Engineer: The target is a GTP-binding protein from the Asgard group.

Target sequence: MVALHIPETQACSVHASASGSCLSARWCLKMSARIPVFKTVLIGEGGVGKTSITLRYTENRFEDSMRMTVGANFASKKVTIGSTQMTIMLWDLGGQPRFHDVVQDYFKGSKFGIAVYDVNRLYTLERLEEWIHRLREVAPDCDLLIVGNKIDERTNDGGVALAEGIAFASKFGADCIEVSAKTGQGVNEIFETAARLLIKKYIQKV

Starting binder sequence: NRPAQEFVRRVFDAIAQVQTPAEYHAVARRFLRLGLIQALLDLPDHEAANFMEVMQERLAEARERERAQQ

Structure prediction before any mutation:
């Protein structure tokens, strides 16, 4: 794909109603930046809070997990670790159909996978194995982080202990962390961990 | 990909008129039904990421406008 070039004389005002051509100019101006983009997918069963993690990280907001993932199906966030800058391009399947072909197109080109389960429901951890296999069919070298969400709702009735998440993650050569999108606990660590692994693999190869 | 770039321009035309976050989400839902995900998959990663950034800026602008009117 050849990038479009727009004359430098067109500028958008953020204080007034923007035009479509003004937004197109913003789109093209951002292409002058040369920071690397890493496609990162969130995977896991419905209701585990994938969209809530995205909203917390990108907008510092929390909404009920039953909301459609409109506008949070994808997001872009610039990340700086030390002197290294990158863009994490997040893709969230949300409630999209789970047809095999649609899932494969969605995962194509992924450099990192965030596999989310609900610490209160063992079934959602067990289902991650299928999600990870689907991802690795298309992106076999994709690195992973296993994320147990909803620690703020943990009860005495069991569920998934951290040790169980760690044991599961070790089968795929991955780390496991626990977070709460509702409180924000651990959410920044998800993306800092992803960024450090991406730097090691793609930027600081020694 | 010219069709994907043309689709994105149509999204920009619609989202430029948004005044509130509710209007933003209504436009976003419409274009998701019309194939926005496939259009983004057809773009190079840097173009898709830049599109996402423009959309996020537009939502932030709509939120600021709504806050200023309260």
């Amino acid at each position: 794909m050849v990038a479009l070039h727009i004359p430098e004389t067109q500028a958008c005002s953020v204080h007034a109603s923007a035009s479509g051509s003004c937004l197109s100019a913003r789109w093209c101006l951002k292409m002058s930046a040369r920071i690397p983009v890493f496609k990162t997918v969130l995977i896991g069963e419905g209701g585990v809070g994938k969209t809530s993690i995205t909203l917390r990280y990108t907008e510092n907001r929390f909404e009920d997990s039953m909301r459609m993932t409109v506008g949070a199906n994808f997001a872009s966030k610039k990340v700086t670790i030390g002197s290294t800058q990158m863009t994490i391009m997040l893709w969230d399947l949300g409630g999209q159909p789970r047809f095999h072909d649609v899932v494969q197109d969605y995962f194509k080109g992924s450099k990192f996978g965030i596999a989310v389960y609900d610490v209160n429901r063992l079934y959602t951890l067990e289902r991650l194995e299928e999600w990870i296999h689907r991802l690795r069919e298309v992106a076999p070298d994709c690195d992973l982080l296993i994320v147990g969400n909803k620690i703020d709702e943990r009860t005495n009735d069991g569920g998934v202990a951290l040790a169980e998440g760690i044991a599961f993650a070790s089968k795929f050569g991955a780390d496991c962390i626990e977070v709460s999108a509702k409180t924000g606990q651990g959410v920044n660590e998800i993306f800092e961990t992803a960024a450090r692994l991406l730097i090691k693999k793609y930027i600081q190869k020694v | 990909n010219r069709p994907a770039q043309e689709f994105v321009r149509r999204v920009f035309d619609a989202i430029a008129q948004v005044q509130t976050p509710a209007e933003y989400h209504a436009v976003a839902r419409r274009f998701l039904r019309l194939g926005l995900i496939q259009a983004l998959l057809d773009l190079p990663d840097h173009e898709a990421a830049n599109f996402m950034e423009v959309m996020q800026e537009r939502l932030a602008e709509a939120r600021e406008r709504e806050r200023a009117q309260q």

Analyst: All structures and binding effects here are predicted by computation, and none is measured.

Engineer: What happens to the binder with proline in place of Arg29, in helix 2, and phenylalanine in place of Leu36, in helix 3?

Analyst: That mutant ranks far worse. Position 29 has no stable contact either way. Leu36 rests against the target's Phe74, but phenylalanine does not, the binder's Ile37 also leaves that ring, and the binder shifts. Proline may disrupt its helix, or the larger ring may fit poorly; the two effects can't be separated.

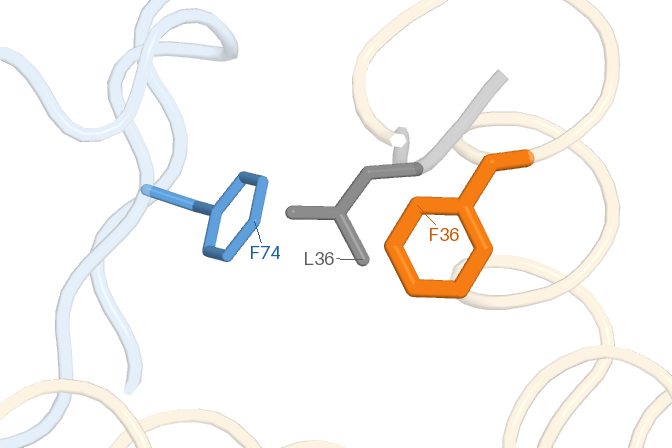
Phenylalanine in place of Leu36 near the target's Phe74, with the old side chain gray, the new one orange and target residues blue. Each close-up shows one of several predicted models, with close polar atoms joined by dashes; some don't hold up in repeat predictions, and the text doesn't count them.

Engineer: And leucine in place of Arg9, in helix 1?

Analyst: The ranking is about the same. Arginine only grazes the target's Ser24, while leucine lies against its Trp27. That hydrophobic contact brings no clear gain, so the starting design remains the template.

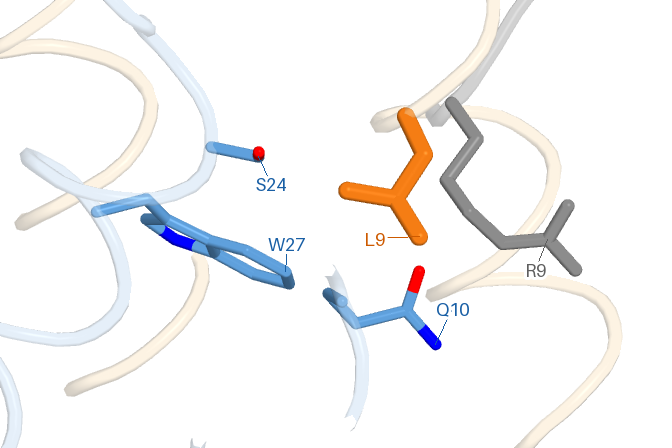
Leucine in place of Arg9, with the target's Gln10, Ser24 and Trp27.

Engineer: What about tyrosine in place of Ala28, in helix 2?

Analyst: It ranks better and becomes the template. Alanine hardly reaches the target's Val70, whereas tyrosine hydrogen-bonds to the backbone of Ala72 in a target loop. Its length and hydroxyl plausibly let it reach a polar group that alanine cannot, although the binder's Leu36 loses contact with the target's Phe74.

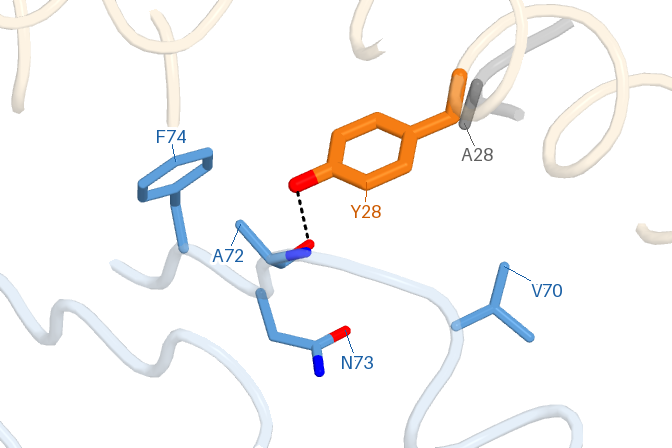
Tyrosine in place of Ala28, with the target's Val70, Ala72, Asn73 and Phe74.

Engineer: Suppose we put leucine in place of Phe12, in helix 1, and asparagine in place of Gln56, in helix 4.

Analyst: The pair ranks far worse. Phe12 covers the target's Leu23, Ser24 and Trp27, and leucine keeps Leu23 and Trp27. Gln56 touches the target's Ala75 and hydrogen-bonds to the backbone of Ser76, on a strand. Asparagine, a carbon shorter, loses that bond and only skims both residues. Insufficient reach is a plausible cause, though this mutant alone can't assign blame.

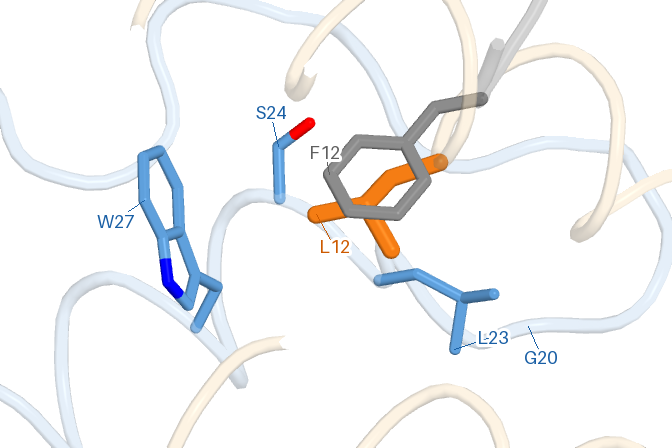
Leucine in place of Phe12, with the target's Gly20, Leu23, Ser24 and Trp27.

Engineer: How about serine in place of Ala48 and leucine in place of Glu57, both in helix 4?

Analyst: This one ranks worse. Position 48 has only a glancing contact with the target's Met89 either way. Glu57 forms salt bridges with the target's Arg26 and Lys30, which uncharged leucine cannot. The binder shifts, and helix 1 loses contacts with the target's Trp27 and Leu23. The missing charge is the likelier cause, but it isn't isolated.

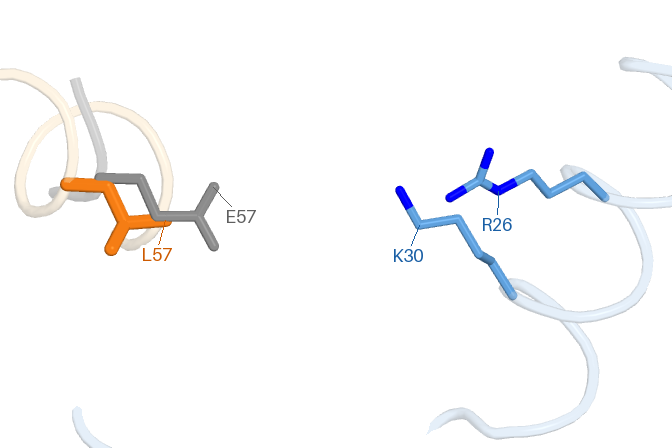
Leucine in place of Glu57, with the target's Arg26 and Lys30.

Engineer: Also in helix 4, what about alanine in place of Asn50 with leucine in place of Ala62?

Analyst: Together they rank better, and the template takes both. Asn50 touches the target's Lys30 and hydrogen-bonds to its backbone. Alanine gives up the bond but nestles against both Lys30 and Met31. Position 62 has no lasting target contact before or after. A snugger nonpolar fit could help, as could alanine's strong preference for helices, but neither mutation can take sole credit.

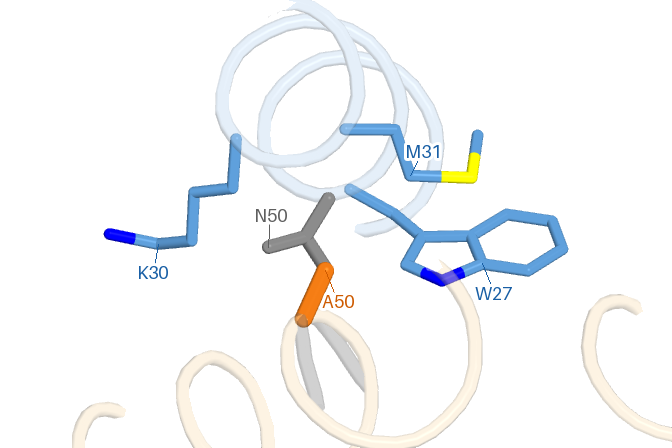
Alanine in place of Asn50, with the target's Trp27, Lys30 and Met31.

Engineer: What does leucine in place of Phe12 do alongside methionine in place of Ile37, in helix 3?

Analyst: The ranking holds about level, so neither is kept. Leucine again loses the target's Ser24, which now hydrogen-bonds to the binder's Asp13. Methionine meets the same target residues as isoleucine: Ala72, Phe74 and Tyr106. That largely aromatic patch seems to accept either hydrophobic shape.

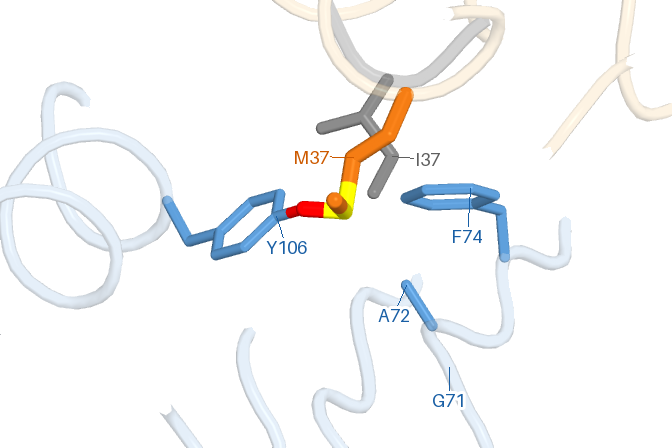
Methionine in place of Ile37, with the target's Gly71, Ala72, Phe74 and Tyr106.

Engineer: And isoleucine in place of Phe12?

Analyst: It ranks worse. Isoleucine still touches the target's Leu23, Ser24 and Trp27, so the contacts don't readily explain the drop. Its branch close to the backbone may suit this helical site poorly.

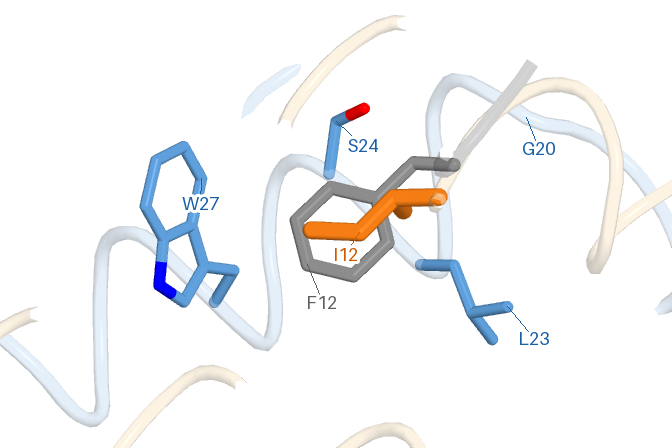
Isoleucine in place of Phe12, with the target's Gly20, Leu23, Ser24 and Trp27.

Engineer: What about leucine in place of Phe12 by itself?

Analyst: There is no real change in rank, and Phe12 stays. Leucine holds the target's Leu23 and Trp27, while the binder's Asp13 picks up Ser24. An aromatic ring thus seems optional, and leucine branches farther from the backbone than isoleucine. This also points to asparagine at 56 as the trouble in the earlier pair, though the template has changed since.

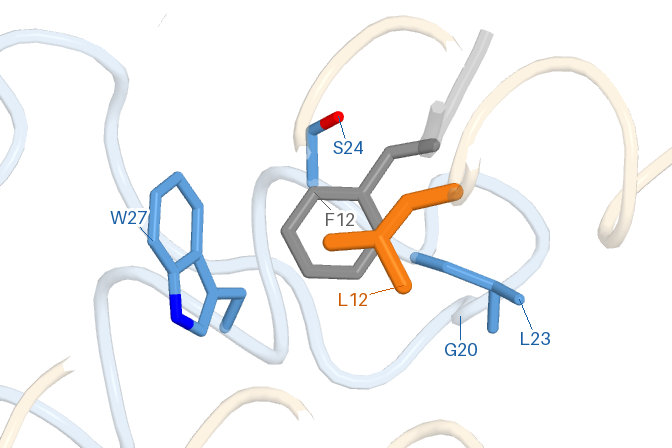
Leucine in place of Phe12, beside the target's Gly20, Leu23, Ser24 and Trp27.

Engineer: In helix 3, how does isoleucine in place of Leu41 fare?

Analyst: It ranks about level with the template and isn't adopted. Leucine sits against the target's Trp91 and Asp105; isoleucine keeps both and adds Tyr106. This site appears to tolerate either branching pattern.

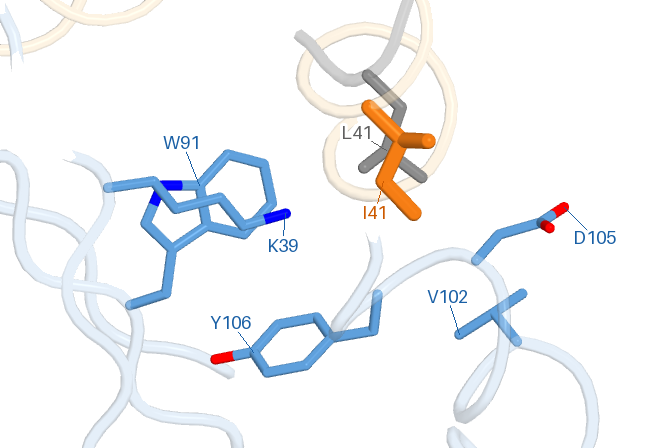
Isoleucine in place of Leu41, with the target's Trp91, Asp105 and Tyr106.

Engineer: And serine in place of Gln5, early in helix 1?

Analyst: The ranking is essentially unchanged, as is the template. Glutamine leans on the target's Trp27, which the shorter serine scarcely reaches. That contact probably contributes little to predicted binding.

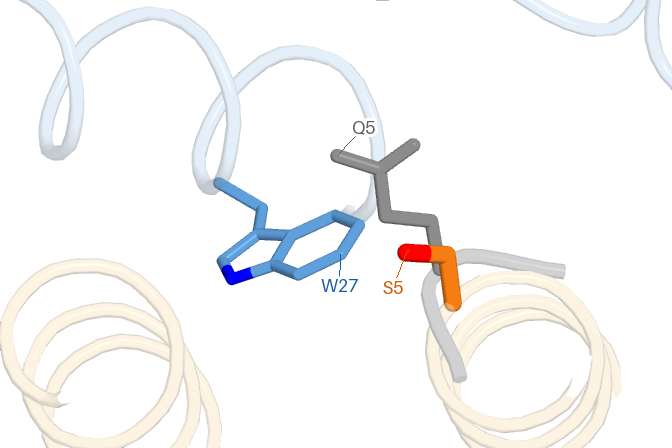
Serine in place of Gln5, with the target's Trp27.

Engineer: What if we combine phenylalanine in place of Leu40, in helix 3, with glutamine in place of Glu47, in helix 4?

Analyst: The combination ranks worse. Position 40 still meets the target's Phe74 and Trp91, and position 47 keeps its backbone hydrogen bond to Trp27 and its contact with Met31. However, the binder's Met52 loses the target's Trp91. The bulkier ring may crowd that hydrophobic cluster, though the lost charge could also matter.

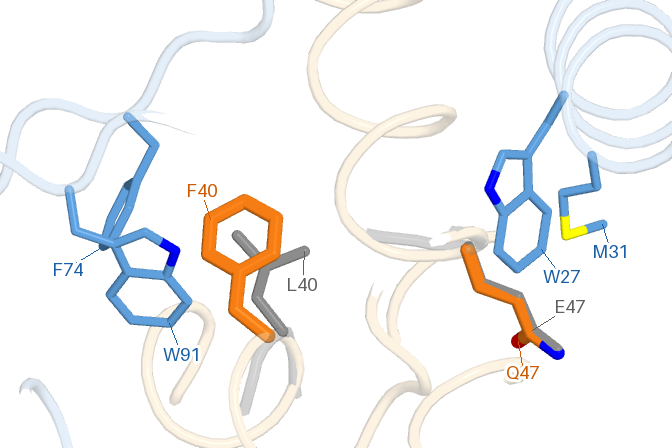
Phenylalanine in place of Leu40 and glutamine in place of Glu47, with the target's Trp27, Met31, Phe74 and Trp91.

Engineer: How does leucine in place of Arg9 do on the current template?

Analyst: It again ranks about the same, and Arg9 stays. Here arginine already lies against the target's Trp27, so leucine merely takes over that contact. Arginine's long carbon chain may serve the ring just as well.

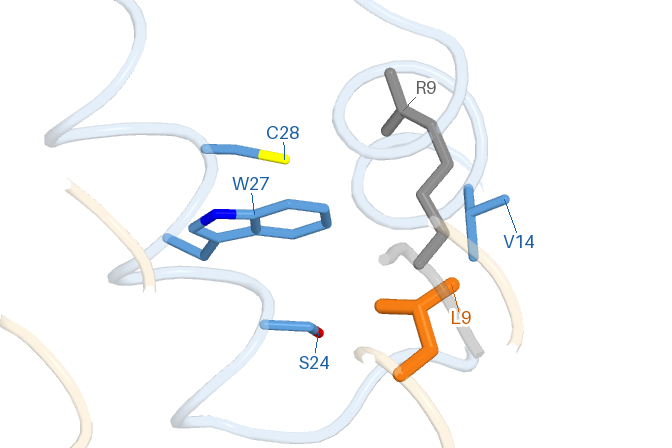
Leucine in place of Arg9, with the target's Val14, Ser24, Trp27 and Cys28.

Engineer: Consider leucine in place of Ala16, in helix 1, plus asparagine in place of Glu61, in helix 4.

Analyst: That mutant ranks worse. Position 16 trades the target's Ser19 for Leu23, and position 61 loses its salt bridge to the target's Arg26, which neutral asparagine only brushes. The Ser19 contact also disappears in several mutants that rank level, so I suspect the lost charge, although leucine's bulk may contribute.

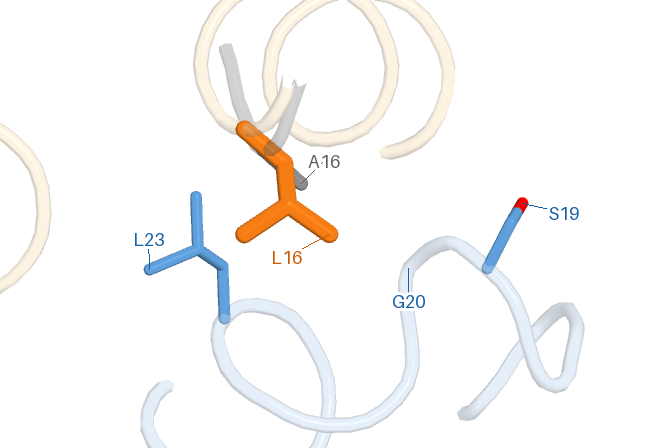
Leucine in place of Ala16, with the target's Ser19, Gly20 and Leu23.

Engineer: What about serine in place of Phe51, in helix 4?

Analyst: It ranks worse. Phenylalanine makes only slight contact with the target's Trp27, while serine touches it and adds a hydrogen bond, so that site doesn't account for the result. The ring may instead support the binder's own hydrophobic core, which would fit the binder's Phe12 slipping off the target's Ser24.

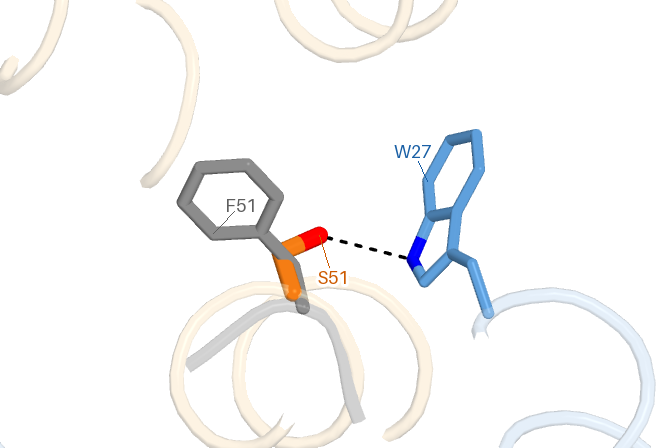
Serine in place of Phe51, with the target's Trp27.

Engineer: And leucine in place of Phe12 together with serine in place of Glu47?

Analyst: They rank about the same as the template, and neither is kept. Leucine again holds the target's Leu23 and Trp27. Serine preserves the Met31 contact and the bond to Trp27, which uses the binder's backbone. Charge at 47 thus looks dispensable, making phenylalanine at 40 the likelier problem earlier.

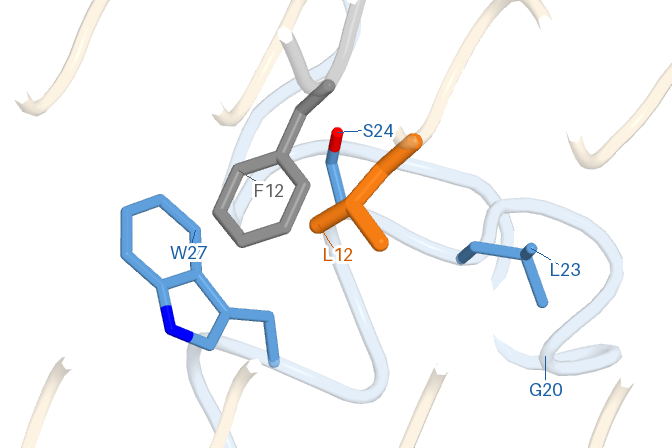
Leucine in place of Phe12, near the target's Gly20, Leu23, Ser24 and Trp27.

Engineer: Which design comes out best overall?

Analyst: The template with tyrosine in place of Ala28, alanine in place of Asn50 and leucine in place of Ala62. It ranks far better than the start, with a confidently predicted interface.

Final binder sequence: NRPAQEFVRRVFDAIAQVQTPAEYHAVYRRFLRLGLIQALLDLPDHEAAAFMEVMQERLAELRERERAQQ

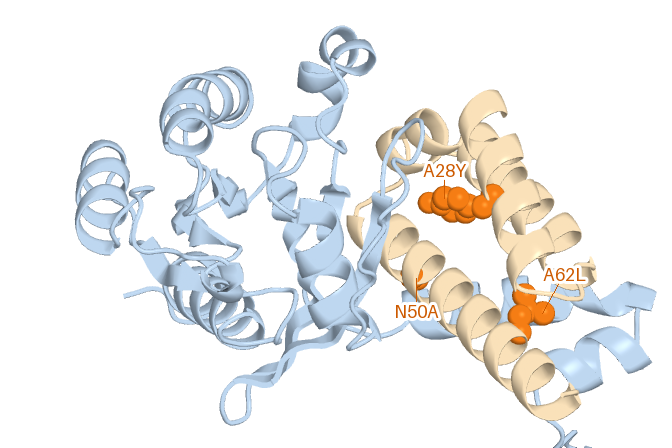
The final complex, with the target pale blue, the binder pale orange and side chains that differ from the start as orange spheres.

Engineer: So what does this target want from a binder?

Analyst: The predictions favor hydrophobic cover on two patches. The target's helical Leu23 and Trp27 take the binder's Val54 and either phenylalanine or leucine at 12. The target's Phe74, Trp91 and neighboring residues take aliphatic side chains at binder positions 37, 40, 41 and 52.

Around these, they favor acidic side chains at binder positions 53, 57 and 61, facing the target's Arg26, Lys30 and Lys78, and glutamine at 56, long enough to reach the target's Ser76 backbone. Tyrosine at 28 helps, though its hydrogen bond doesn't persist in the final model, and alanine at 50 is favored together with leucine at 62. Positions 5, 9 and 47 appear forgiving.

The predictions argue against isoleucine at 12 and serine at 51. With less certainty, since these came in pairs, they also disfavor proline at 29, phenylalanine at 36 or 40, a shorter side chain at 56, and losing the negative charge at 57 or 61.